Mutating a minibinder against RecX

The surface this binder covers on regulatory protein RecX from Bacteroidia is mostly helical, with lysines and arginines set among aromatic and aliphatic side chains. The binder has 89 residues and four helices. Nothing here has been made or tested, so all structures and binding effects are predictions.

Target sequence: MNEARDRALRKAKNLCAKSEKCAKDIKEKLRQWEIPIEFYEEIIEALYAGKFLDDLRYAESYVHDKIYLSKWGKQKVAFSLRSKDIADVTIQQALQEIDSERYEKGLLELLQKKEKSVKAKSVYEKKAKLIRFGVSRGFSMSEIDKILNEIV

Starting binder: QNFAGYSPQEQLFLFFLAQNPDIKTPEEAIQRYVDYLKATAAEDEDDEDGDDEFIEEIALPLTDFAIELFSDEQNYEAVIREFEERLRQ

Predicted complex (target, then binder):
Amino acid sequence: MNEARDRALRKAKNLCAKSEKCAKDIKEKLRQWEIPIEFYEEIIEALYAGKFLDDLRYAESYVHDKIYLSKWGKQKVAFSLRSKDIADVTIQQALQEIDSERYEKGLLELLQKKEKSVKAKSVYEKKAKLIRFGVSRGFSMSEIDKILNEIV
Amino acid sequence: QNFAGYSPQEQLFLFFLAQNPDIKTPEEAIQRYVDYLKATAAEDEDDEDGDDEFIEEIALPLTDFAIELFSDEQNYEAVIREFEERLRQ
Repeated sequence: MNEARDRALRKAKNLCAKSEKCAKDIKEKLRQWEIPIEFYEEIIEALYAGKFLDDLRYAESYVHDKIYLSKWGKQKVAFSLRSKDIADVTIQQALQEIDSERYEKGLLELLQKKEKSVKAKSVYEKKAKLIRFGVSRGFSMSEIDKILNEIV
Repeated sequence: QNFAGYSPQEQLFLFFLAQNPDIKTPEEAIQRYVDYLKATAAEDEDDEDGDDEFIEEIALPLTDFAIELFSDEQNYEAVIREFEERLRQ
């Protein structure tokens, strides 16, 4: 019978109700719950059919959190979503919803805060350290360069 | 000022090389660039993980670029000089 599948499906629905999930999140839970792998596909399909999983909705929520709250750059967000097996087209759709002014303001505030703590002997060294910091958080060189011109 | 012809990752890499003229081989360049990026991530970011993997992913496509760049000393010097000048503006 498939009582274990039905119980796993109910538990997975509850997880999805608490916060957005991607299929990879659910598969990891199924593994932890020791659910036989032959049930994974049908559990995941049922979750999509019931709209408990939705990759665009997940990506939109993830993008919102990481861009606006965690202050990540788009490159890092895209990398992270790809590692979660979200399709590139879905990632780009979610990223297109970002308010560019809010994104740029967030980067500006982030670099201004970093500038206060960076130790540098010259303007060039300071600029280099700010660029390094911005890139490590996933911002592109063009995005950083645009904002640095406003700080100078 | 956009650097036409270079991806954002290539631009940062060239910026890094301009600050480190002692680097002489593409292998050293890639390794030190990865270390350079990881150092800043460890300093300020959270805890979370994932940063090392992201940093290495950024650097992966640069391997062929670095090999080509270091294969011609005149080209290397011309490109690096261009980036040094932009840093001073």

At the start, binder helix 1 meets RecX Val135 and Met141, helix 2 lies over RecX Arg132, helix 3 covers RecX Phe79, and helix 4 reaches RecX Tyr124. Each mutant is built from, and compared with, the best binder so far, which I call the working design.

With p.Glu45Tyr + p.Gln89Met, the modelled complex holds together about as before. Binder loop position 45 has no lasting contact either way, and the terminal methionine loses glutamine's faint touch on RecX Tyr124. Neither mutation is kept.

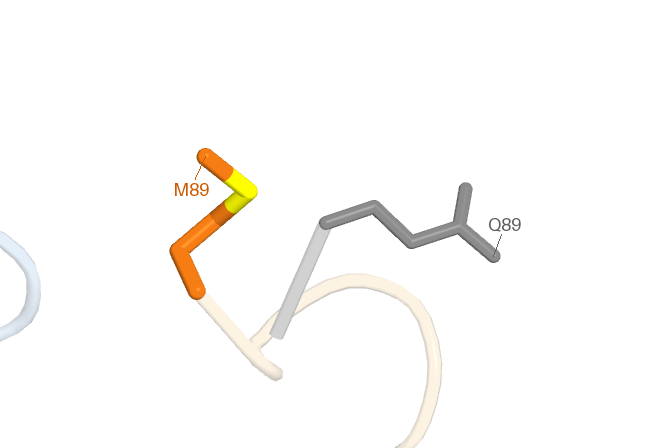
The p.Gln89Met site, old side chain gray and new orange, with no target residue (blue in other close-ups) near enough to draw. Throughout, dashed lines are the polar contacts of just the one model drawn; the text counts only contacts that most of the models share.

After p.Leu87Ala, the complex is predicted to form about as readily, so the working design stands. The binder shifts, and this helix 4 alanine rests on RecX Tyr124 and makes a backbone hydrogen bond to RecX Ser122. Lost hydrogen bonds to target Gln75 and Tyr124 may offset that gain.

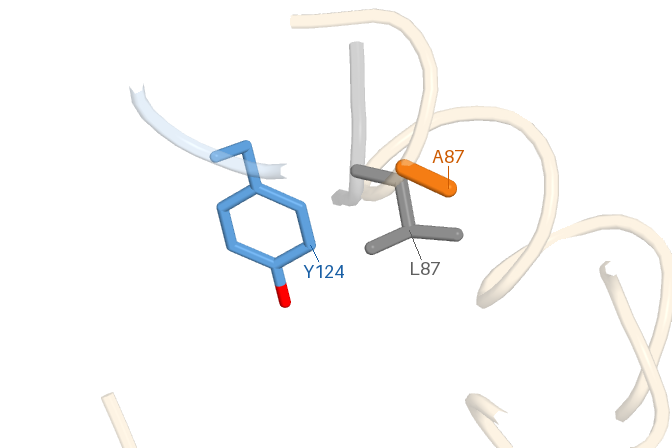
Binder p.Leu87Ala beside RecX Tyr124.

Introducing p.Glu43Gln + p.Arg88Ile leaves predicted affinity about level, and the pair is dropped. The binder gives up a loop salt bridge to RecX Lys114 and a helix 4 backbone hydrogen bond to RecX Tyr124, so neither seems essential.

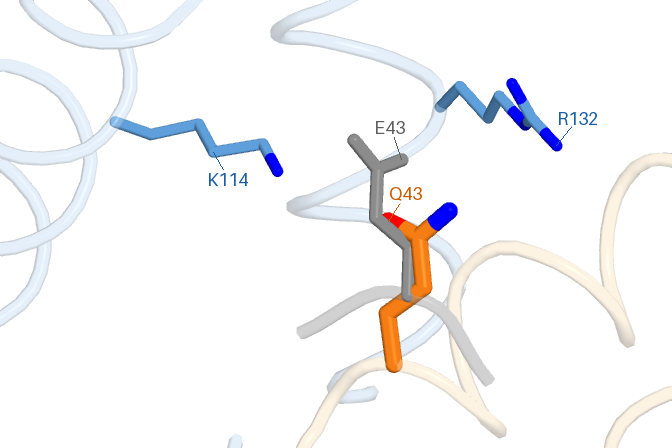
Binder p.Glu43Gln with RecX Lys114 and Arg132.

Given p.Phe54Met + p.Leu87Tyr + p.Arg88Glu, the mutant is expected to bind less well than the working design. It has no reliable placement on the target. Binder Phe54, in helix 3, normally sits against RecX Gln75, Lys76, Phe79 and Gly138, so losing its ring is a plausible cause, though the helix 4 mutations could contribute.

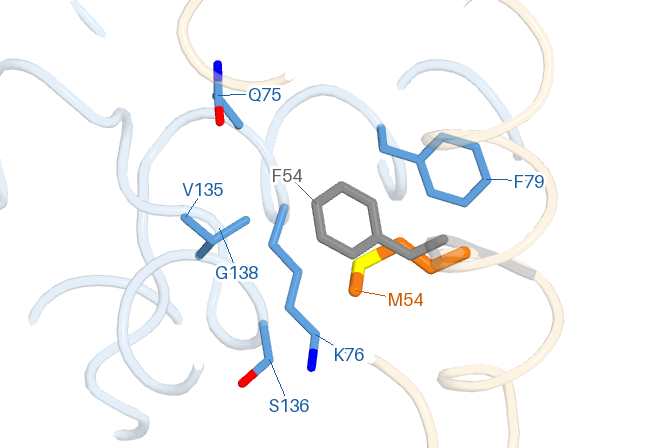
Binder p.Phe54Met among RecX Gln75, Lys76, Phe79 and Gly138.

For p.Leu12Arg, the predicted consequence is a loss of binding. The helix 1 leucine lies against RecX Val135, whereas the arginine mutant finds no convincing binding mode. This greasy spot probably has trouble accommodating a long, charged side chain, and leucine stays.

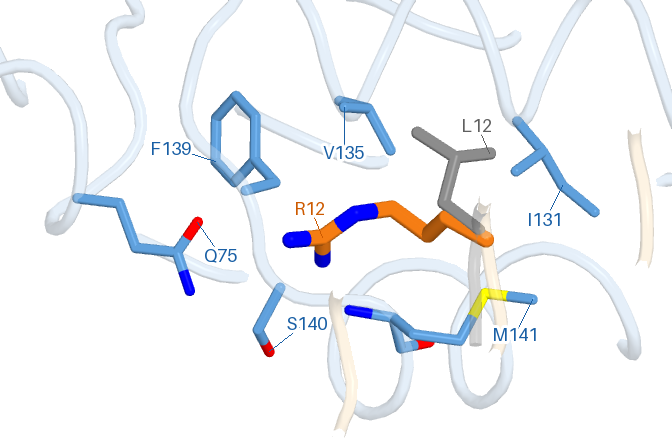
Binder p.Leu12Arg near RecX Ile131, Val135 and Met141.

With p.Glu43Pro + p.Leu87Arg, the computed complex is about as stable as before, and neither is adopted. Proline removes the salt bridge to RecX Lys114, which again looks dispensable. Arginine leans on RecX Tyr124, which leucine only grazes, with no net benefit for the pair.

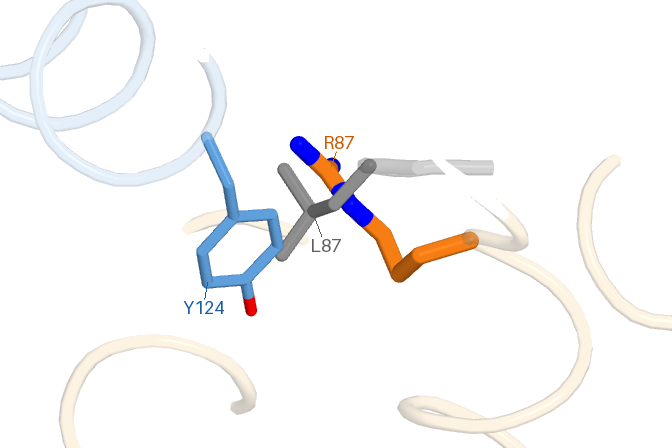
Binder p.Leu87Arg next to RecX Tyr124.

After p.Phe54Tyr + p.Glu57Ala, the complex is expected to form about as easily, leaving the working design unchanged. Tyrosine keeps phenylalanine's target neighbours, and alanine still reaches RecX Phe79 as glutamate does. Binder position 54 apparently accepts either ring.

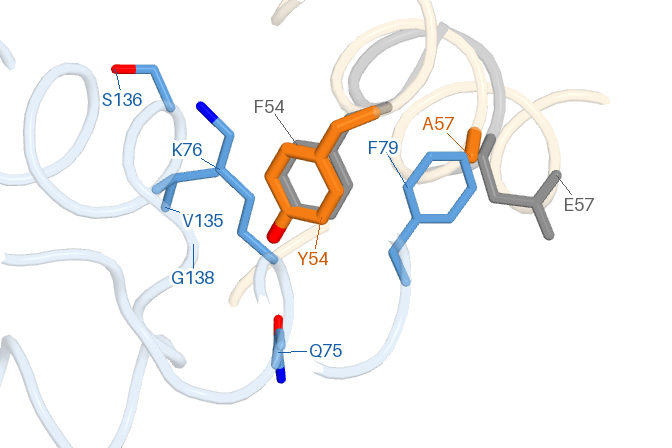
Binder p.Phe54Tyr + p.Glu57Ala with RecX Gln75, Lys76 and Phe79.

Introducing p.Asp44Leu + p.Leu87Met roughly preserves predicted affinity. Binder loop residue 44 moves from RecX Phe133 to Arg137, while methionine loses the slight contact with RecX Tyr124. Extra hydrophobic surface in the loop seems to buy little, and both are set aside.

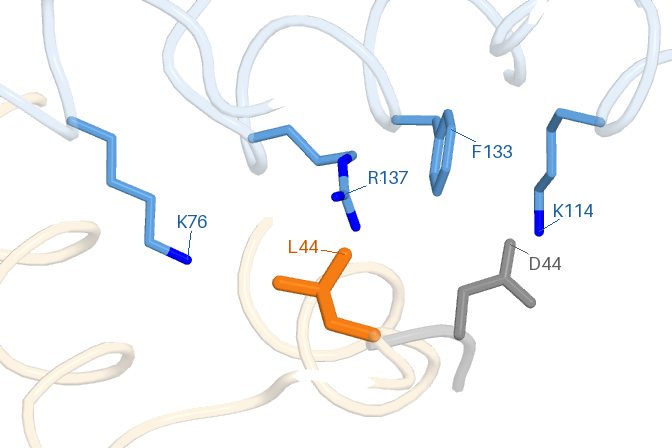
Binder p.Asp44Leu near RecX Phe133 and Arg137.

Given p.Leu37Gln + p.Phe54Val + p.Arg88Lys, predicted binding falls short of the working design, and the mutant cannot be placed with confidence. Removing the ring at binder position 54 is again a suspect. However, helix 2 also loses a leucine that skims RecX Arg132 and Ser136, and helix 4 an arginine on RecX Tyr124.

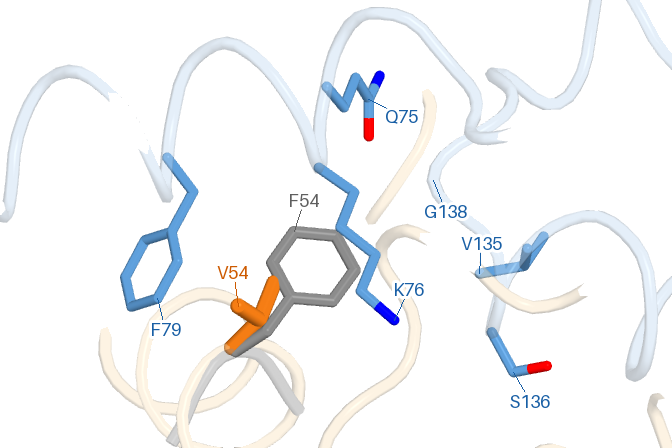
Binder p.Phe54Val, overlaid on the earlier pose, with RecX Gln75, Lys76 and Phe79.

For p.Gln19Glu + p.Tyr36Glu + p.Leu87Ala, the result is a large predicted gain, and this becomes the working design. Beforehand, binder Gln19 in helix 1 only brushes RecX Ala128, and binder Tyr36 in helix 2 rests on RecX Arg132. Now both glutamates form salt bridges with that arginine, although Glu19 sits near the like charge of RecX Glu125.

The binder also shifts, settling its Leu37 onto RecX Arg132 and Ser136, while its Ala87 makes a backbone hydrogen bond to RecX Ser122. Since p.Leu87Ala alone changes little, I suspect the charge pairing, but neither glutamate is tested separately.

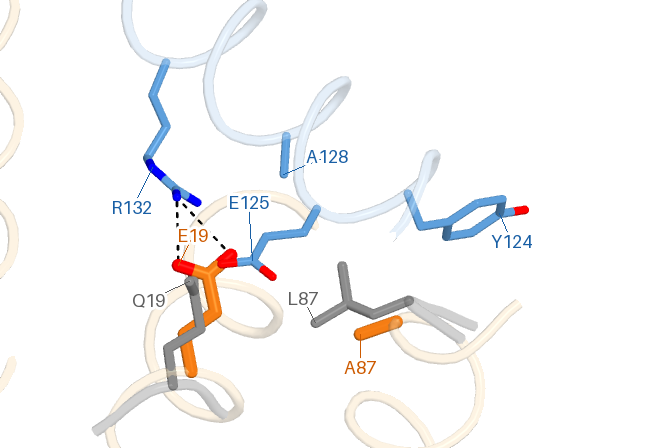
Binder p.Gln19Glu + p.Leu87Ala with RecX Tyr124, Glu125, Ala128 and Arg132.

Owing to p.Phe16Leu + p.Leu37Ile + p.Asp51Glu, the modelled complex weakens sharply, with no dependable pose. In the working design, which stays, binder Phe16 and Leu37 border RecX Arg132, and binder Asp51 pairs with RecX Lys76. Even conservative swaps may spoil the fit, though their effects cannot be separated here.

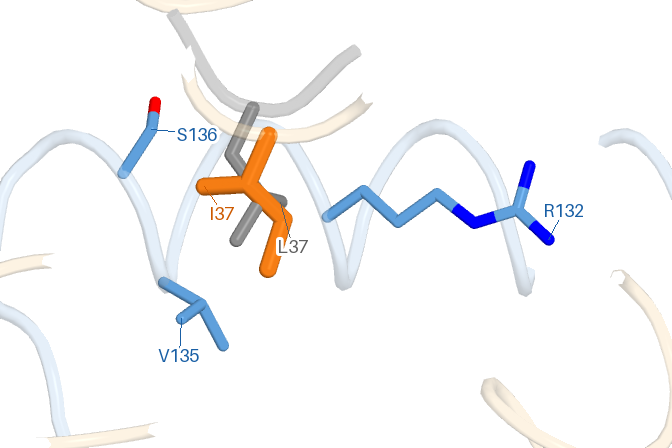
Binder p.Leu37Ile beside RecX Arg132, Val135 and Ser136.

After p.Asp47Glu + p.Ile58Met, the complex is predicted to form less readily, so both are discarded. The longer acid loses the loop's contact with RecX Trp72, while methionine in helix 3 keeps isoleucine's contact with RecX Val135. Packing on RecX Tyr124 is lost elsewhere and may also matter.

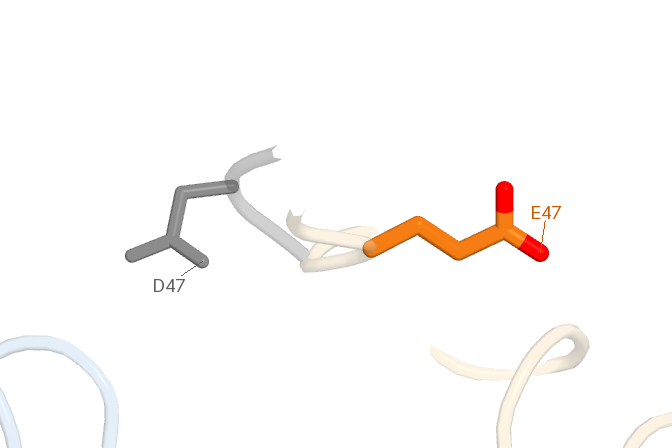
Binder p.Asp47Glu, with no target residue close enough to show.

Introducing p.Pro8Tyr + p.Asp47Val greatly lowers predicted affinity, and neither is retained. Tyrosine meets RecX Met141 as proline does. Valine lets go of RecX Trp72, but binder Glu48 takes up that contact and pairs with RecX Lys66. Binder Thr40 loses its hydrogen bond to RecX Lys114, yet these changes hardly explain so large a drop.

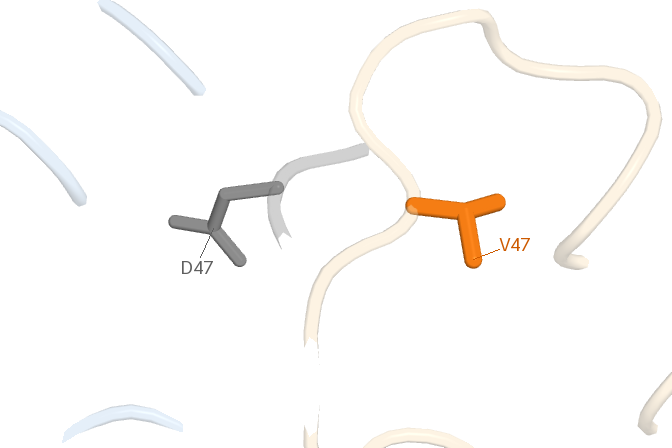
Binder p.Asp47Val, with no target residue within drawing range.

Given p.Thr40Tyr, the mutant is expected to bind far better than the working design, and replaces it. The helix 2 threonine hydrogen-bonds to RecX Lys114 and touches Phe133, whereas tyrosine lies against target Lys114, Arg132 and Phe133 together. This single mutation earns the credit, probably because a broad ring against an aromatic neighbour and two long basic side chains outweighs one hydrogen bond.

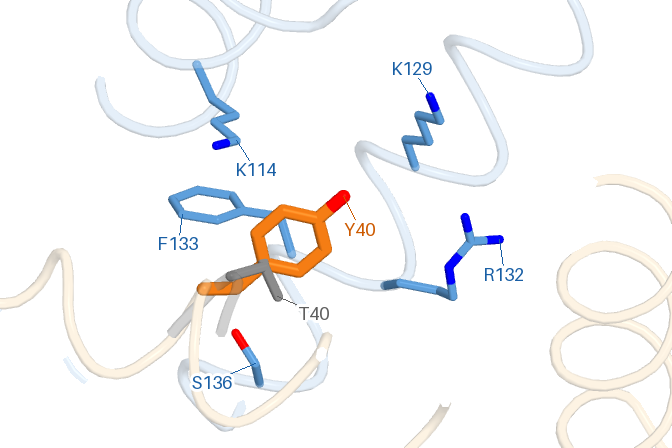
Binder p.Thr40Tyr among RecX Lys114, Arg132 and Phe133.

For p.Leu12Gln + p.Phe15Trp + p.Glu19Tyr, all in helix 1, the computed effect is weaker binding, and the set is rejected. Glutamine loses leucine's contacts with RecX Ala128 and Arg132, and tryptophan keeps RecX Tyr124 but leaves Ala128. Tyrosine trades the salt bridge to RecX Arg132 for hydrogen bonds to target Ser122 and the Glu125 backbone, apparently too little compensation.

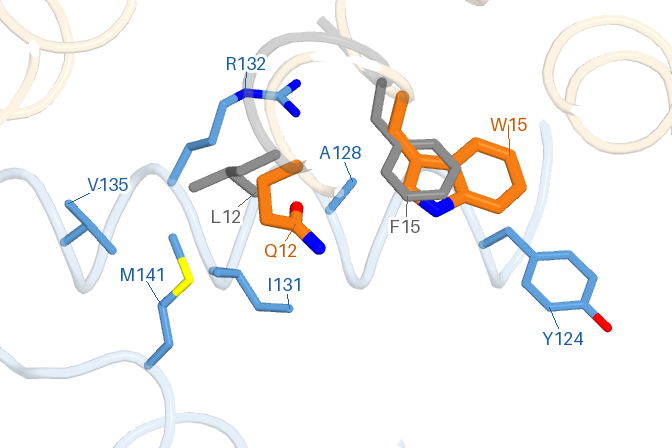
Binder p.Leu12Gln + p.Phe15Trp with RecX Tyr124, Ala128, Ile131 and Met141.

With p.Leu12Phe + p.Ala87Pro, the modelled complex becomes much weaker, so the working design stands. Phenylalanine retains RecX Ile131 and Met141 but loses Ala128 and Arg132. Proline, which restricts the backbone and lacks an amide hydrogen, loses the bond to RecX Ser122. Either could be responsible.

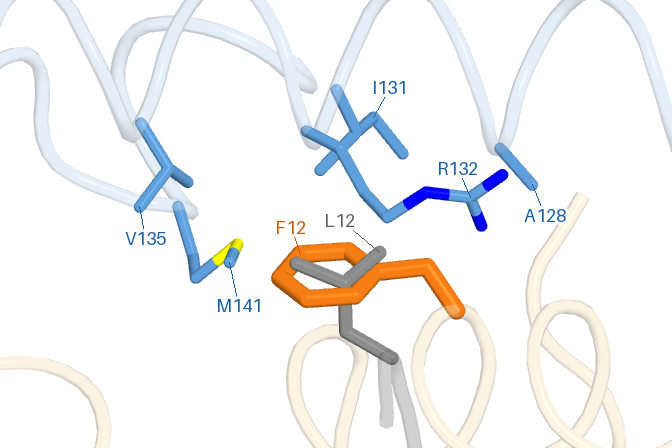
Binder p.Leu12Phe near RecX Ala128, Ile131, Arg132 and Met141.

After p.Asn2Glu + p.Gly50Tyr, the complex is predicted to form more readily, and both are kept. Neither original loop residue holds the target; the glutamate stays clear too, and tyrosine just brushes RecX Trp72 and Lys76. Elsewhere, binder Tyr40 and Ala41 gain backbone hydrogen bonds to RecX Arg137 and Ser136 respectively, while salt bridges to RecX Arg137 and Lys76 disappear. The benefit may be indirect, perhaps through a reshaped loop.

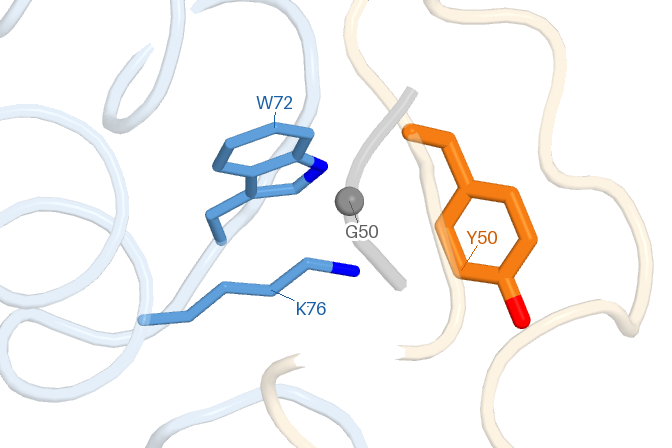
Binder p.Gly50Tyr beside RecX Trp72 and Lys76.

The best design overall therefore carries p.Asn2Glu + p.Gln19Glu + p.Tyr36Glu + p.Thr40Tyr + p.Gly50Tyr + p.Leu87Ala. It is predicted to bind far better than the start, with a confidently modelled interface.

Final binder: QEFAGYSPQEQLFLFFLAENPDIKTPEEAIQRYVDELKAYAAEDEDDEDYDDEFIEEIALPLTDFAIELFSDEQNYEAVIREFEERARQ

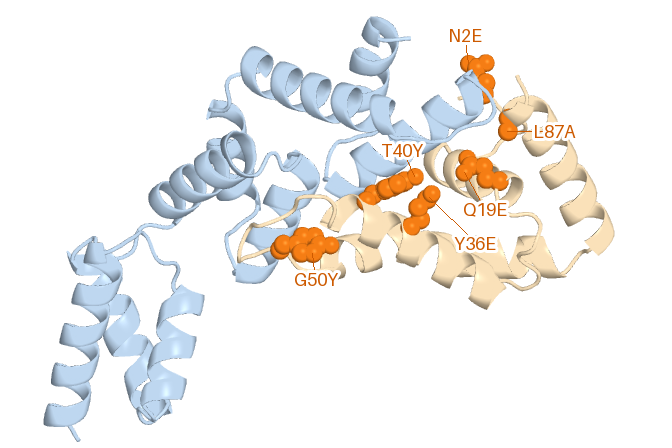
The final complex, with RecX pale blue, the binder pale orange and side chains changed from the start as orange spheres.

What the predictions favor is a binder organized around RecX Arg132. Acids at binder positions 19 and 36 pair with it, and binder Phe16, Tyr33 and Leu37 pack around it. Tyrosine at binder position 40, the one gain traced to a single mutation, spans that arginine and target Lys114 and Phe133.

Around this centre, the models prefer leucine at binder position 12 against RecX Ile131 and Met141, an aromatic ring at 54 against RecX Phe79, and a residue at 87, such as alanine, whose backbone can bond to RecX Ser122. The binder's acidic loop complements the target's lysines, with its Asp47 ending up against RecX Lys66, Ser70 and Trp72.

The clearest thing to avoid is arginine at binder position 12. Combined mutants also argue, less firmly, against glutamine or phenylalanine there, a nonaromatic residue at 54, proline at 87, and replacing binder Glu19, Leu37 or Asp47.